# Side-chain changes in a minibinder against the GTP-binding protein Era

The starting design was a 91-residue helical minibinder that lay with its second helix against a helix and a neighbouring loop of its target, the GTP-binding protein Era from Alphaproteobacteria.

Target sequence, possibly a single domain: MAKPSLKSELWIKAQVRLCILQCRGAYIVVRGDPDAGAILVKLNKLDGTAQVLSQVFGIDGQRSWMISTGENPVAELDADLYISRQANRDPDIWVLEIEDPKGDYQLDAAPL

Starting binder: SVEERSRELYEKLEELRDQMQRMYNEAEENDEDGSDPELKEALEDAYEEAFIYVILAQQLEAQGKWADEATQEQIEKAVEEAEAFVERHEQ

Predicted starting complex, target first:
């Protein structure tokens, strides 16, 4: 009966734990609602560019990801502006930044 | 093998998570006056820690990855701690 995927905070903590084990930087930039806060993931390429992925749910209720900043990485300033707009509109949102210079960090589902 | 060891650890974590969830539910039912806050807190901590590792393991498996030796040691430590906790409190 456990509901591990229902708590946003636990999912975030698991990503941070995985990143530590992979010797990868991860930072909780904005803390949201621990139970149900929506999640944004910033993949920082460490070359002045980043991508932002937004949590979405499919018809089967499975978490998935949409690349909200578009197919290619954008200037990090533009990614941060997008994030700021979303955080201003939704005070419950989580923002997790992951250092991904090789572009190989995989979330729990491939982006749409 | 590393793959076999990883599979064993992942399955054990899921069993322990389910067991700790049942223990937490029983503790809530039996705590009519809130008389044992230390047990409930310990269960909540153990429950959340086990879930974090279950989520981590599921993500690694979905990526087609197995835990390397250092990661297996961390998971083994978490499993041992969860097993010790369950043994102390399940009777």
């Amino acid at each position: 009966m456990a509901k591990p995927s229902l708590k946003s905070e636990l999912w975030i903590k698991a990503q941070v734990r995985l990143c530590i084990l992979q010797c990868r930087g991860a930072y909780i930039v904005v803390r949201g609602d621990p139970d149900a806060g929506a999640i944004l993931v910033k993949l920082n390429k460490l070359d002045g560019t980043a991508q932002v992925l937004s949590q979405v749910f499919g018809i089967d209720g499975q978490r998935s990801w949409m690349i909200s900043t578009g197919e290619n990485p954008v200037a990090e300033l533009d990614a941060d502006l997008y994030i700021s707009r979303q955080a201003n509109r939704d005070p419950d949102i989580w923002v997790l930044e992951i250092e991904d210079p090789k572009g190989d960090y995989q979330l729990d589902a491939a982006p749409l | 093998s590393v793959e076999e060891r990883s599979r064993e650890l992942y399955e054990k974590l899921e069993e322990l998570r389910d067991q700790m969830q049942r223990m937490y539910n029983e503790a809530e039912e039996n705590d009519e006056d809130g008389s044992d806050p230390e047990l409930k807190e310990a269960l909540e901590d153990a429950y959340e820690e086990a879930f974090i590792y279950v989520i981590l393991a599921q993500q690694l498996e979905a990526q087609g990855k197995w835990a390397d030796e250092a990661t297996q040691e961390q998971i083994e430590k978490a499993v041992e701690e969860a097993e010790a906790f369950v043994e102390r409190h399940e009777q």

Every structure and outcome here was computed, and none comes from a measurement. Target residues are marked as Era's; all others belong to the binder.

In the middle of the interface, Phe51, Ile52, Ile55, Leu56 and Leu60 covered a nonpolar strip formed by Era's Leu10, Trp11, Ala14 and Leu18. Glu48 and Glu49 made salt bridges with Era's Lys7 and Arg17, respectively. Further along, Gln59 hydrogen-bonded to Era's Gln15 and, like Gln63, to the backbone of Era's Gln106. From helix 3, Thr71 and Gln74 reached Era's Leu21.

Each trial changed the best design so far, the incumbent, and was compared with it.

## Trial 1: Ile55→Asn and Leu56→Gln

Both changes put amides into helix 2, where Ile55 touched Era's Leu10, Trp11 and Ala14, and Leu56 touched Era's Arg17 and Leu18. Predicted binding was much weaker. The variant could not be placed reliably, probably because polar groups give up water for little return on such a greasy surface.

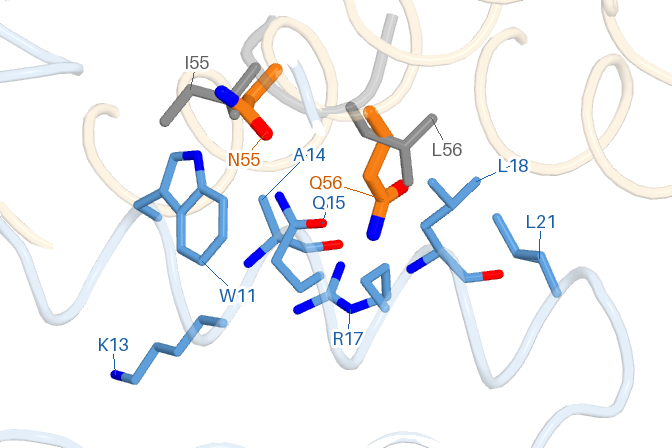
Ile55→Asn and Leu56→Gln are overlaid on the earlier pose, with old side chains gray, new ones orange and Era's residues, including Trp11, Ala14, Arg17 and Leu18, blue. Throughout, dashed lines are the polar contacts of just the one model drawn; only those that persist from model to model count as bonds in the text.

## Trial 2: Ile52→Leu

Ile52, nestled among Era's Leu10, Lys13, Ala14 and Arg17, was exchanged for its isomer. The variant came out behind in the prediction and had no dependable pose. Since size and hydrophobicity hardly changed, the site seems to prefer isoleucine's branching close to the backbone.

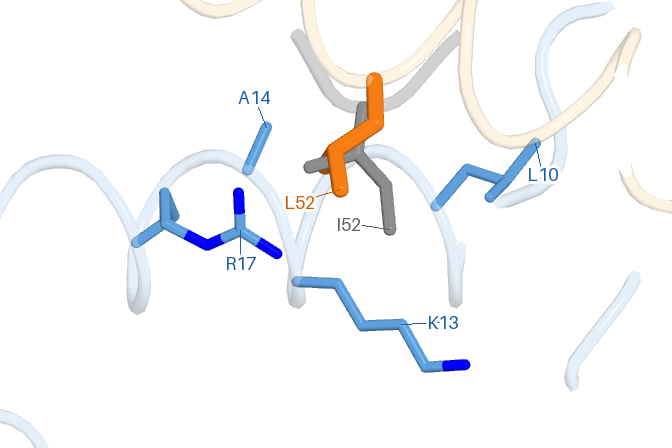
Ile52→Leu is shown with Era's Leu10, Lys13, Ala14 and Arg17.

## Trial 3: Glu26→Asp

This change shortened an acid on helix 1 that had no lasting contact with Era. It was predicted to be harmless, and the incumbent stayed. Asp26 also kept clear of the target. Glu48 lost its salt bridge to Era's Lys7, suggesting that this pair mattered little.

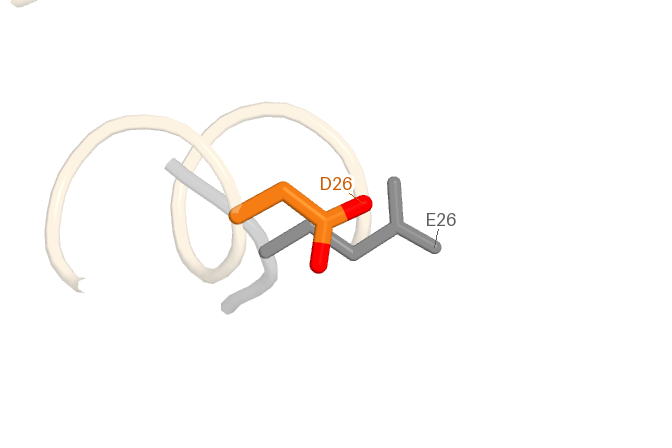
Glu26→Asp is shown with no Era residue near enough to draw.

## Trial 4: Gln74→Ile

On helix 3, isoleucine replaced a glutamine that leaned on Era's Leu21. Predicted binding was much stronger, and the variant became the incumbent. Ile74 met the same leucine, so the likely gain was a better chemical match: a hydrocarbon can cover leucine without taking an amide out of water.

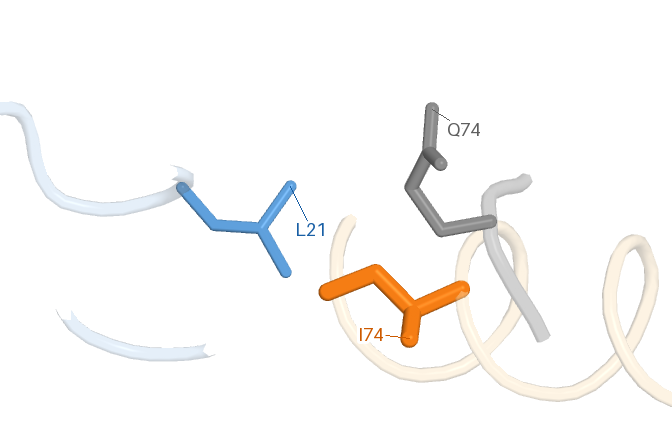
Gln74→Ile appears beside Era's Leu21, with the old binder overlaid on the new pose.

## Trial 5: Gln21→Trp and Gln59→Glu

Gln21 on helix 1 had no regular partner on Era. Gln59 hydrogen-bonded to Era's Gln15, Tyr105 and Gln106 backbone, and touched Era's Leu18, Leu107 and Asp108. The predicted effect of changing both was negative.

Trp21 reached Era's Pro4, while Glu59 kept only the bond to Era's Gln15 and sat close to Era's Asp108. Gln63 also lost its backbone bond. Repulsion between the acids is a plausible cause, though neither change was tested alone.

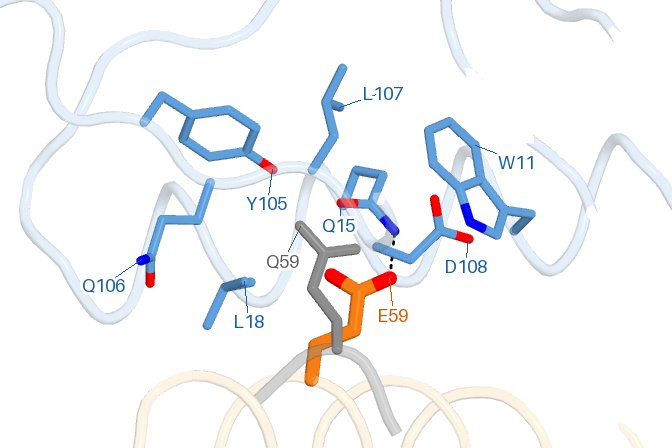
Gln59→Glu is shown among Era's Gln15, Tyr105, Gln106 and Asp108.

## Trial 6: Tyr47→Lys

Lysine replaced a helix 2 tyrosine that did not consistently touch Era. This was predicted to be very harmful. Lys47 found no partner either, but the binder shifted: Glu48 and Ile52 left Era's Leu10, and Glu48 paired with Era's Lys13. A positive charge may be unwelcome near this lysine-rich end of Era, or position 47 may need nonpolar bulk to support the binder's fold.

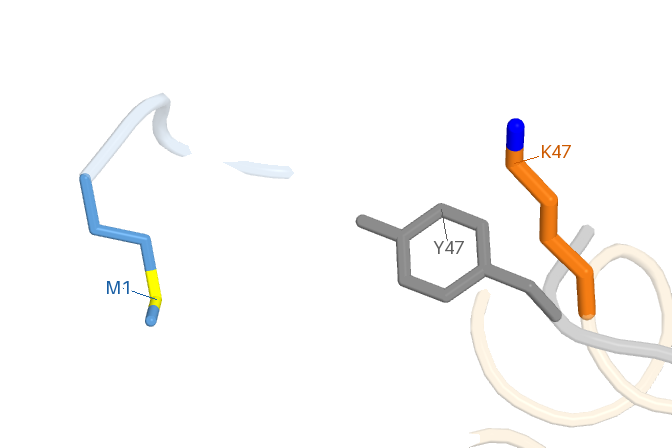
Tyr47→Lys is shown with Era's Met1.

## Trial 7: Phe51→Ala and Leu56→Met

Phe51 had rested on Era's Leu10, and Leu56 on Era's Arg17 and Leu18. The double change came out ahead in the prediction and was carried forward. Ala51 only grazed Era's Leu10, whereas Met56 kept both old partners and added Era's Ala14. Flexible methionine may follow this surface better, but removing the ring could also have helped.

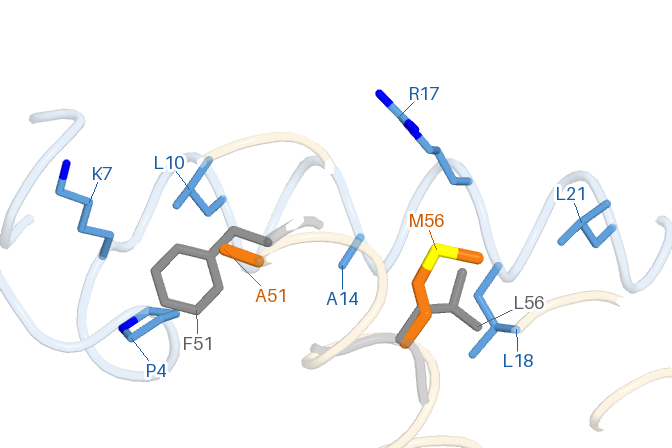
Phe51→Ala and Leu56→Met face Era's Leu10, Ala14, Arg17 and Leu18.

## Trial 8: Met56→Tyr and Leu60→Ile

Met56 spanned Era's Ala14, Arg17 and Leu18, and Leu60, a turn further on, shared that leucine. With both replaced, predicted binding was far weaker. The pose moved, leaving Tyr56 on Era's Leu18 and Leu21 and Ile60 scarcely in contact. The rigid ring may have been too bulky, although altered branching at position 60 could share the blame.

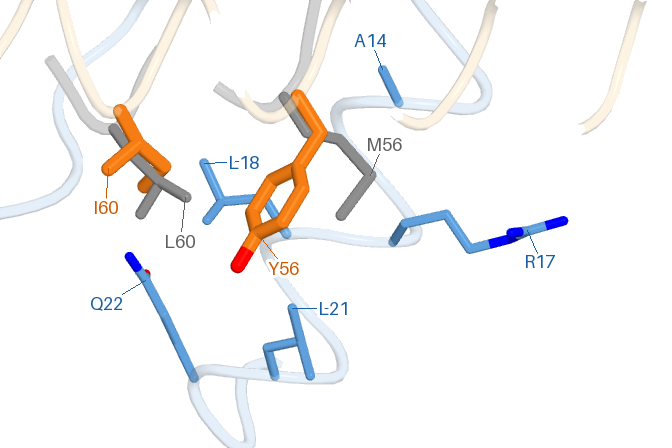
Met56→Tyr and Leu60→Ile appear with Era's Ala14, Arg17, Leu18 and Leu21.

## Trial 9: Tyr24→Ser and Ile52→Leu

Tyr24 on helix 1 lay outside the interface, while Ile52 still touched Era's Leu10, Lys13, Ala14 and Arg17. The predicted effect was strongly negative. The binder slid, bringing Leu52 onto Era's Arg17, Leu18 and Leu21 and pulling Met56 off Era's Ala14 and Arg17. Together with trial 2, this suggests that Ile52 helps align the helices, though losing Tyr24 may have added to the cost.

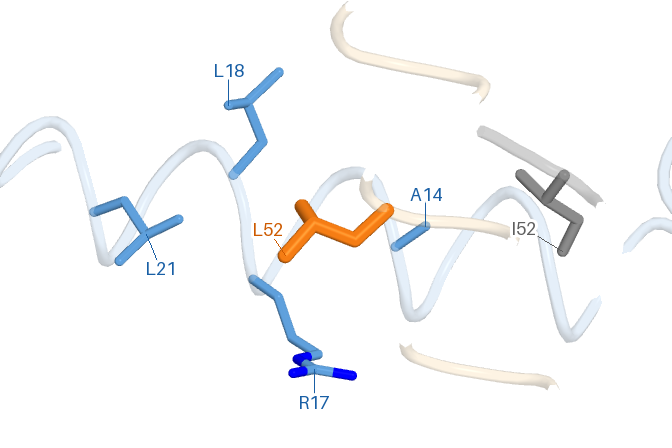
Ile52→Leu is shown near Era's Ala14, Arg17, Leu18 and Leu21, with the old binder overlaid on the new pose.

## Trial 10: Tyr24→His and Glu48→Val

Tyr24 had no persistent target contact, and Glu48 lay against Era's Leu10. The variant fell behind in the prediction. Val48 still touched that leucine and His24 remained off the interface, so the contacts do not explain the loss.

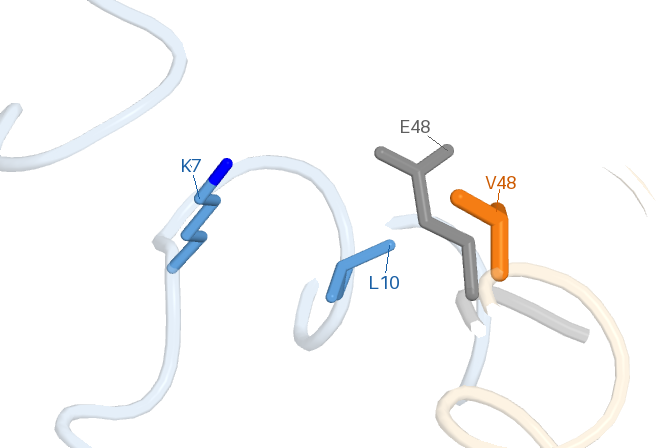
Glu48→Val is shown beside Era's Lys7 and Leu10.

## Trial 11: Gln63→Arg and Lys65→Gln

Near the end of helix 2, Gln63 hydrogen-bonded to Era's Gln22 and Gln106 backbone. Lys65, in the following loop, brushed Era's Gln22. Changing the pair was predicted to be harmful.

Arg63 stretched along Era's Gln106, Ala109 and Ala110 and bonded to the backbone of Era's Leu107, while Gln65 skimmed Era's Gln106. Glutamine at 63 may be better sized to link Era's helix and loop, but its part was not isolated.

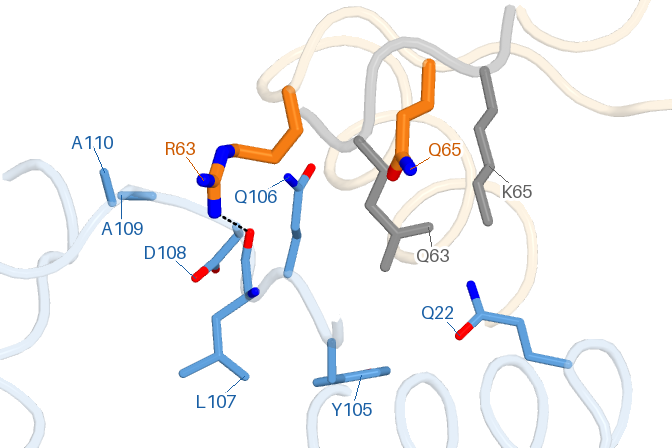
Gln63→Arg and Lys65→Gln appear with Era's Gln22 and Tyr105 through Ala110.

## Trial 12: Glu49→Arg and Ala62→Asp

Both changes altered charge on helix 2, where Glu49 paired with Era's Arg17 and Ala62 sat against Era's Asp108. Predicted binding became much weaker. Arg49 had no stable partner, and Asp62 hardly reached Era's Asp108. Each new residue carried the same charge as its predecessor's partner, so repulsion at either site could be responsible.

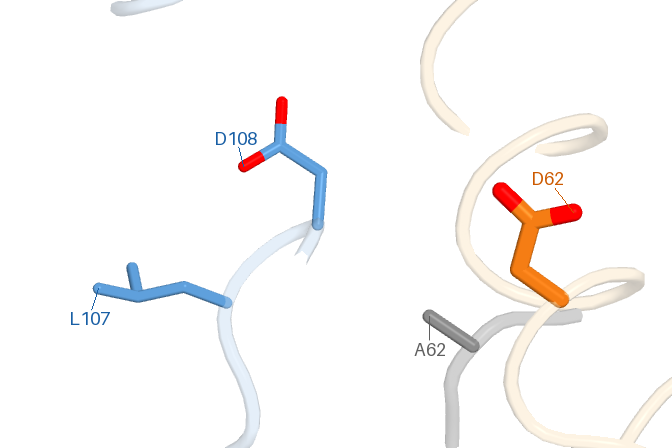
Ala62→Asp is shown next to Era's Leu107 and Asp108.

## Trial 13: Ile52→Met and Gln63→Leu

Ile52 occupied its site among Era's Leu10, Lys13, Ala14 and Arg17, and Gln63 bridged Era's Gln22 and Gln106. The variant came out far behind in the prediction. In a shifted pose, Met52 missed Era's Leu10, and Leu63 touched Era's Gln106 without either hydrogen bond. Poorer fit at 52 and the missing amide at 63 are both reasonable explanations.

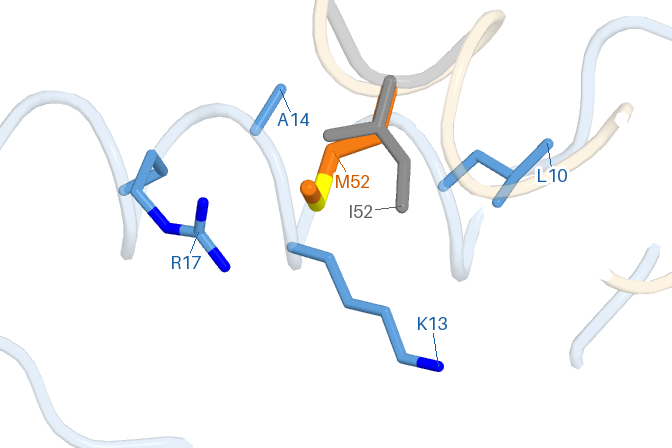
Ile52→Met is shown among Era's Leu10, Lys13, Ala14 and Arg17.

## Trial 14: Glu28→Leu

Leucine replaced a helix 1 glutamate that made no sustained contact with Era. The predicted effect was negative. Leu28 made none either, and the interface offers no explanation.

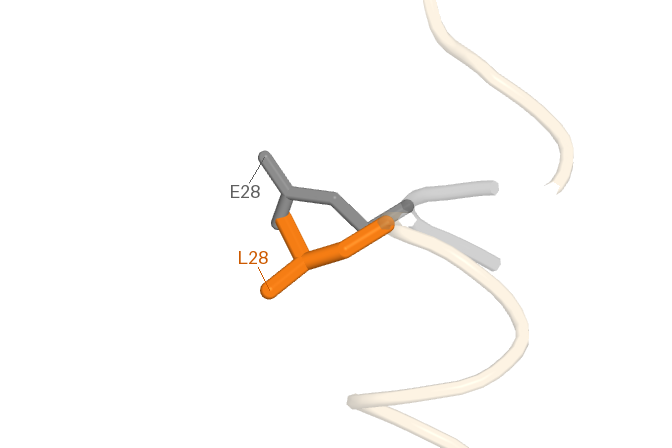
Glu28→Leu is shown with no Era residue in drawing range.

## Trial 15: Met20→Ala

This change trimmed Met20, another helix 1 residue outside the interface. Predicted binding was far weaker. Ala20 did not engage Era, yet the pose moved and Ala62 left Era's Asp108. The methionine may support the packing that holds the binder's helices in place.

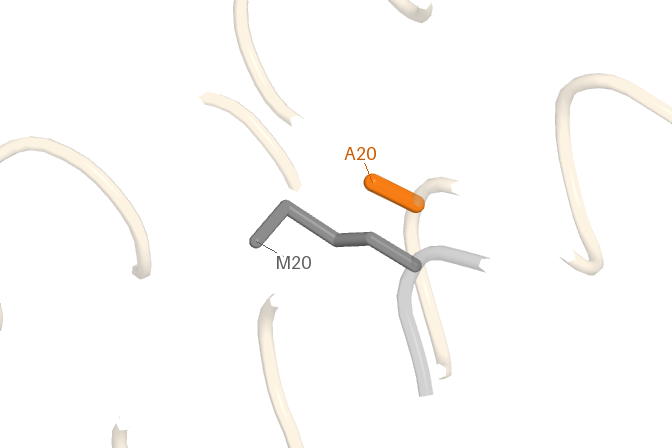
Met20→Ala is shown with no Era residue close by.

## Trial 16: Tyr47→Leu and Gln59→Thr

Tyr47 lacked a steady partner on Era. Gln59 hydrogen-bonded to Era's Gln15, Tyr105 and loop backbone, and touched Era's Leu18, Leu107 and Asp108. Together the changes were predicted to be helpful, and both entered the incumbent.

Leu47 stayed off the target. Thr59 retained the bond to Era's Gln15 and contact with Era's Leu18 and Asp108. Meanwhile, Gln63 picked up the bond to Era's Tyr105, and Glu48 paired with Era's Lys13. The shorter threonine may let its neighbours settle better, although Leu47 could also have contributed.

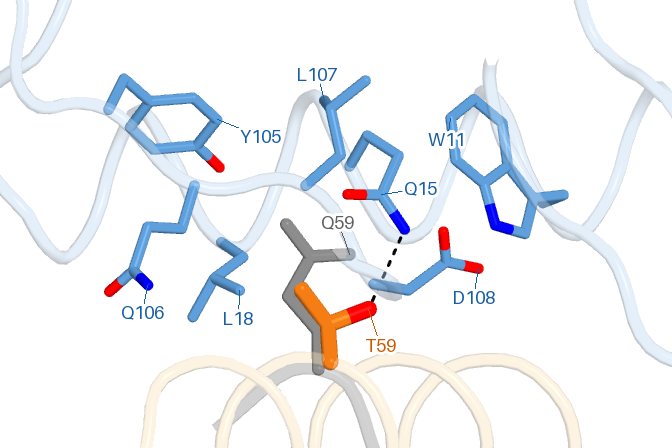
Gln59→Thr appears with Era's Gln15, Leu18, Tyr105 and Asp108.

## Trial 17: Met56→Lys and Gln58→Phe

Met56 covered Era's Ala14, Arg17 and Leu18, while nearby Gln58 had no consistent target contact. The predicted effect was strongly negative, and no reliable pose emerged. Lysine would put a positive charge on a nonpolar patch beside Era's Arg17, a likely problem, though Phe58 cannot be cleared.

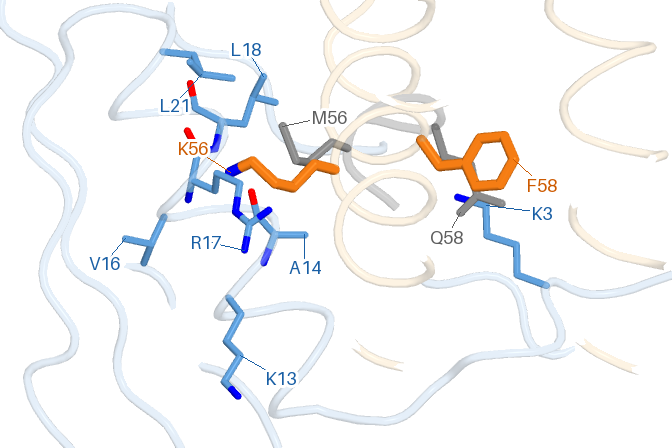
Met56→Lys and Gln58→Phe are overlaid on the earlier pose near Era's Ala14, Arg17 and Leu18.

## Trial 18: Glu48→Ala and Ile55→Val

Glu48 touched Era's Leu10 and paired with Era's Lys13, and Ile55 lay on Era's Leu10, Trp11 and Ala14. Shortening both left predicted binding about the same, so the incumbent stayed. Ala48 still met Era's Leu10, and Val55 touched Era's Leu6, Trp11 and Ala14. The salt bridge appears dispensable, at least in this combination.

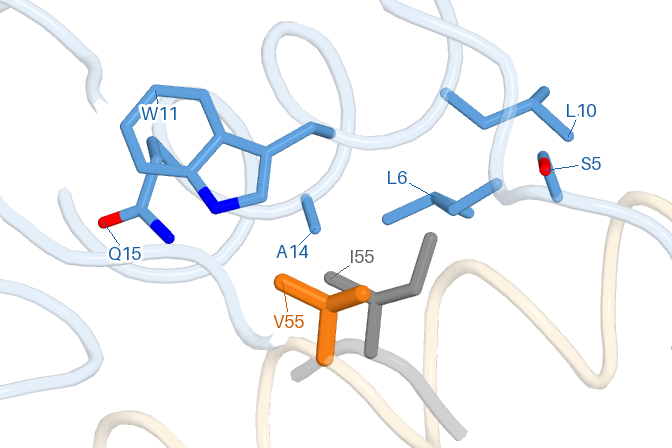
Ile55→Val is shown with Era's Leu6, Leu10, Trp11 and Ala14.

## The resulting design

The best design came from trial 16 and carried Tyr47→Leu, Phe51→Ala, Leu56→Met, Gln59→Thr and Gln74→Ile. It came out far ahead of the start in the prediction, with a confidently modelled interface.

Final binder: SVEERSRELYEKLEELRDQMQRMYNEAEENDEDGSDPELKEALEDALEEAAIYVIMAQTLEAQGKWADEATQEIIEKAVEEAEAFVERHEQ

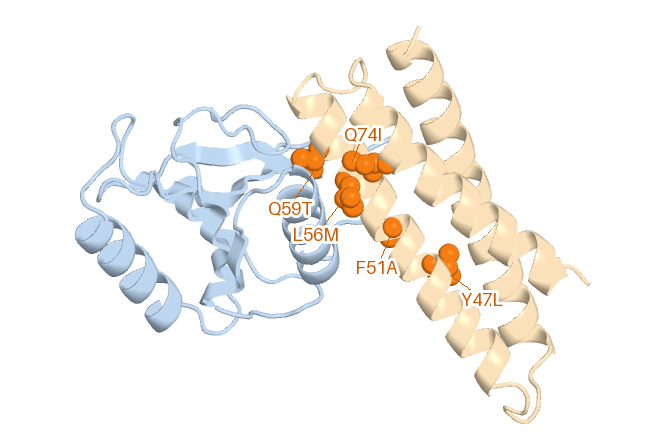
The final complex shows Era in pale blue and the binder in pale orange, with side chains that differ from the start as orange spheres.

## What Era wants from a binder

The predictions favor a nonpolar face along Era's helix from Leu10 to Leu21: isoleucine at 52, isoleucine or possibly valine at 55, methionine or leucine at 56, and leucine at 60. Isoleucine at 74, against Era's Leu21, was the only gain traced to a single change.

Around that face, they favor an acid at 49 for Era's Arg17, a neutral hydrogen-bonding residue such as threonine at 59 for Era's Gln15, alanine at 62, and glutamine at 63 to link Era's Gln22 with its loop. Neither the ring at 51 nor the salt bridge at 48 seemed necessary. Much of this rests on paired changes, so individual preferences remain inferences.

The predictions argue against leucine at 52, polar or charged groups at 55 and 56, a bulky ring at 56, acids near Era's Asp108, and bases facing Era's Arg17. They also discourage treating positions outside the interface as free to vary: they favor keeping Met20 and Glu28 and avoiding lysine at 47.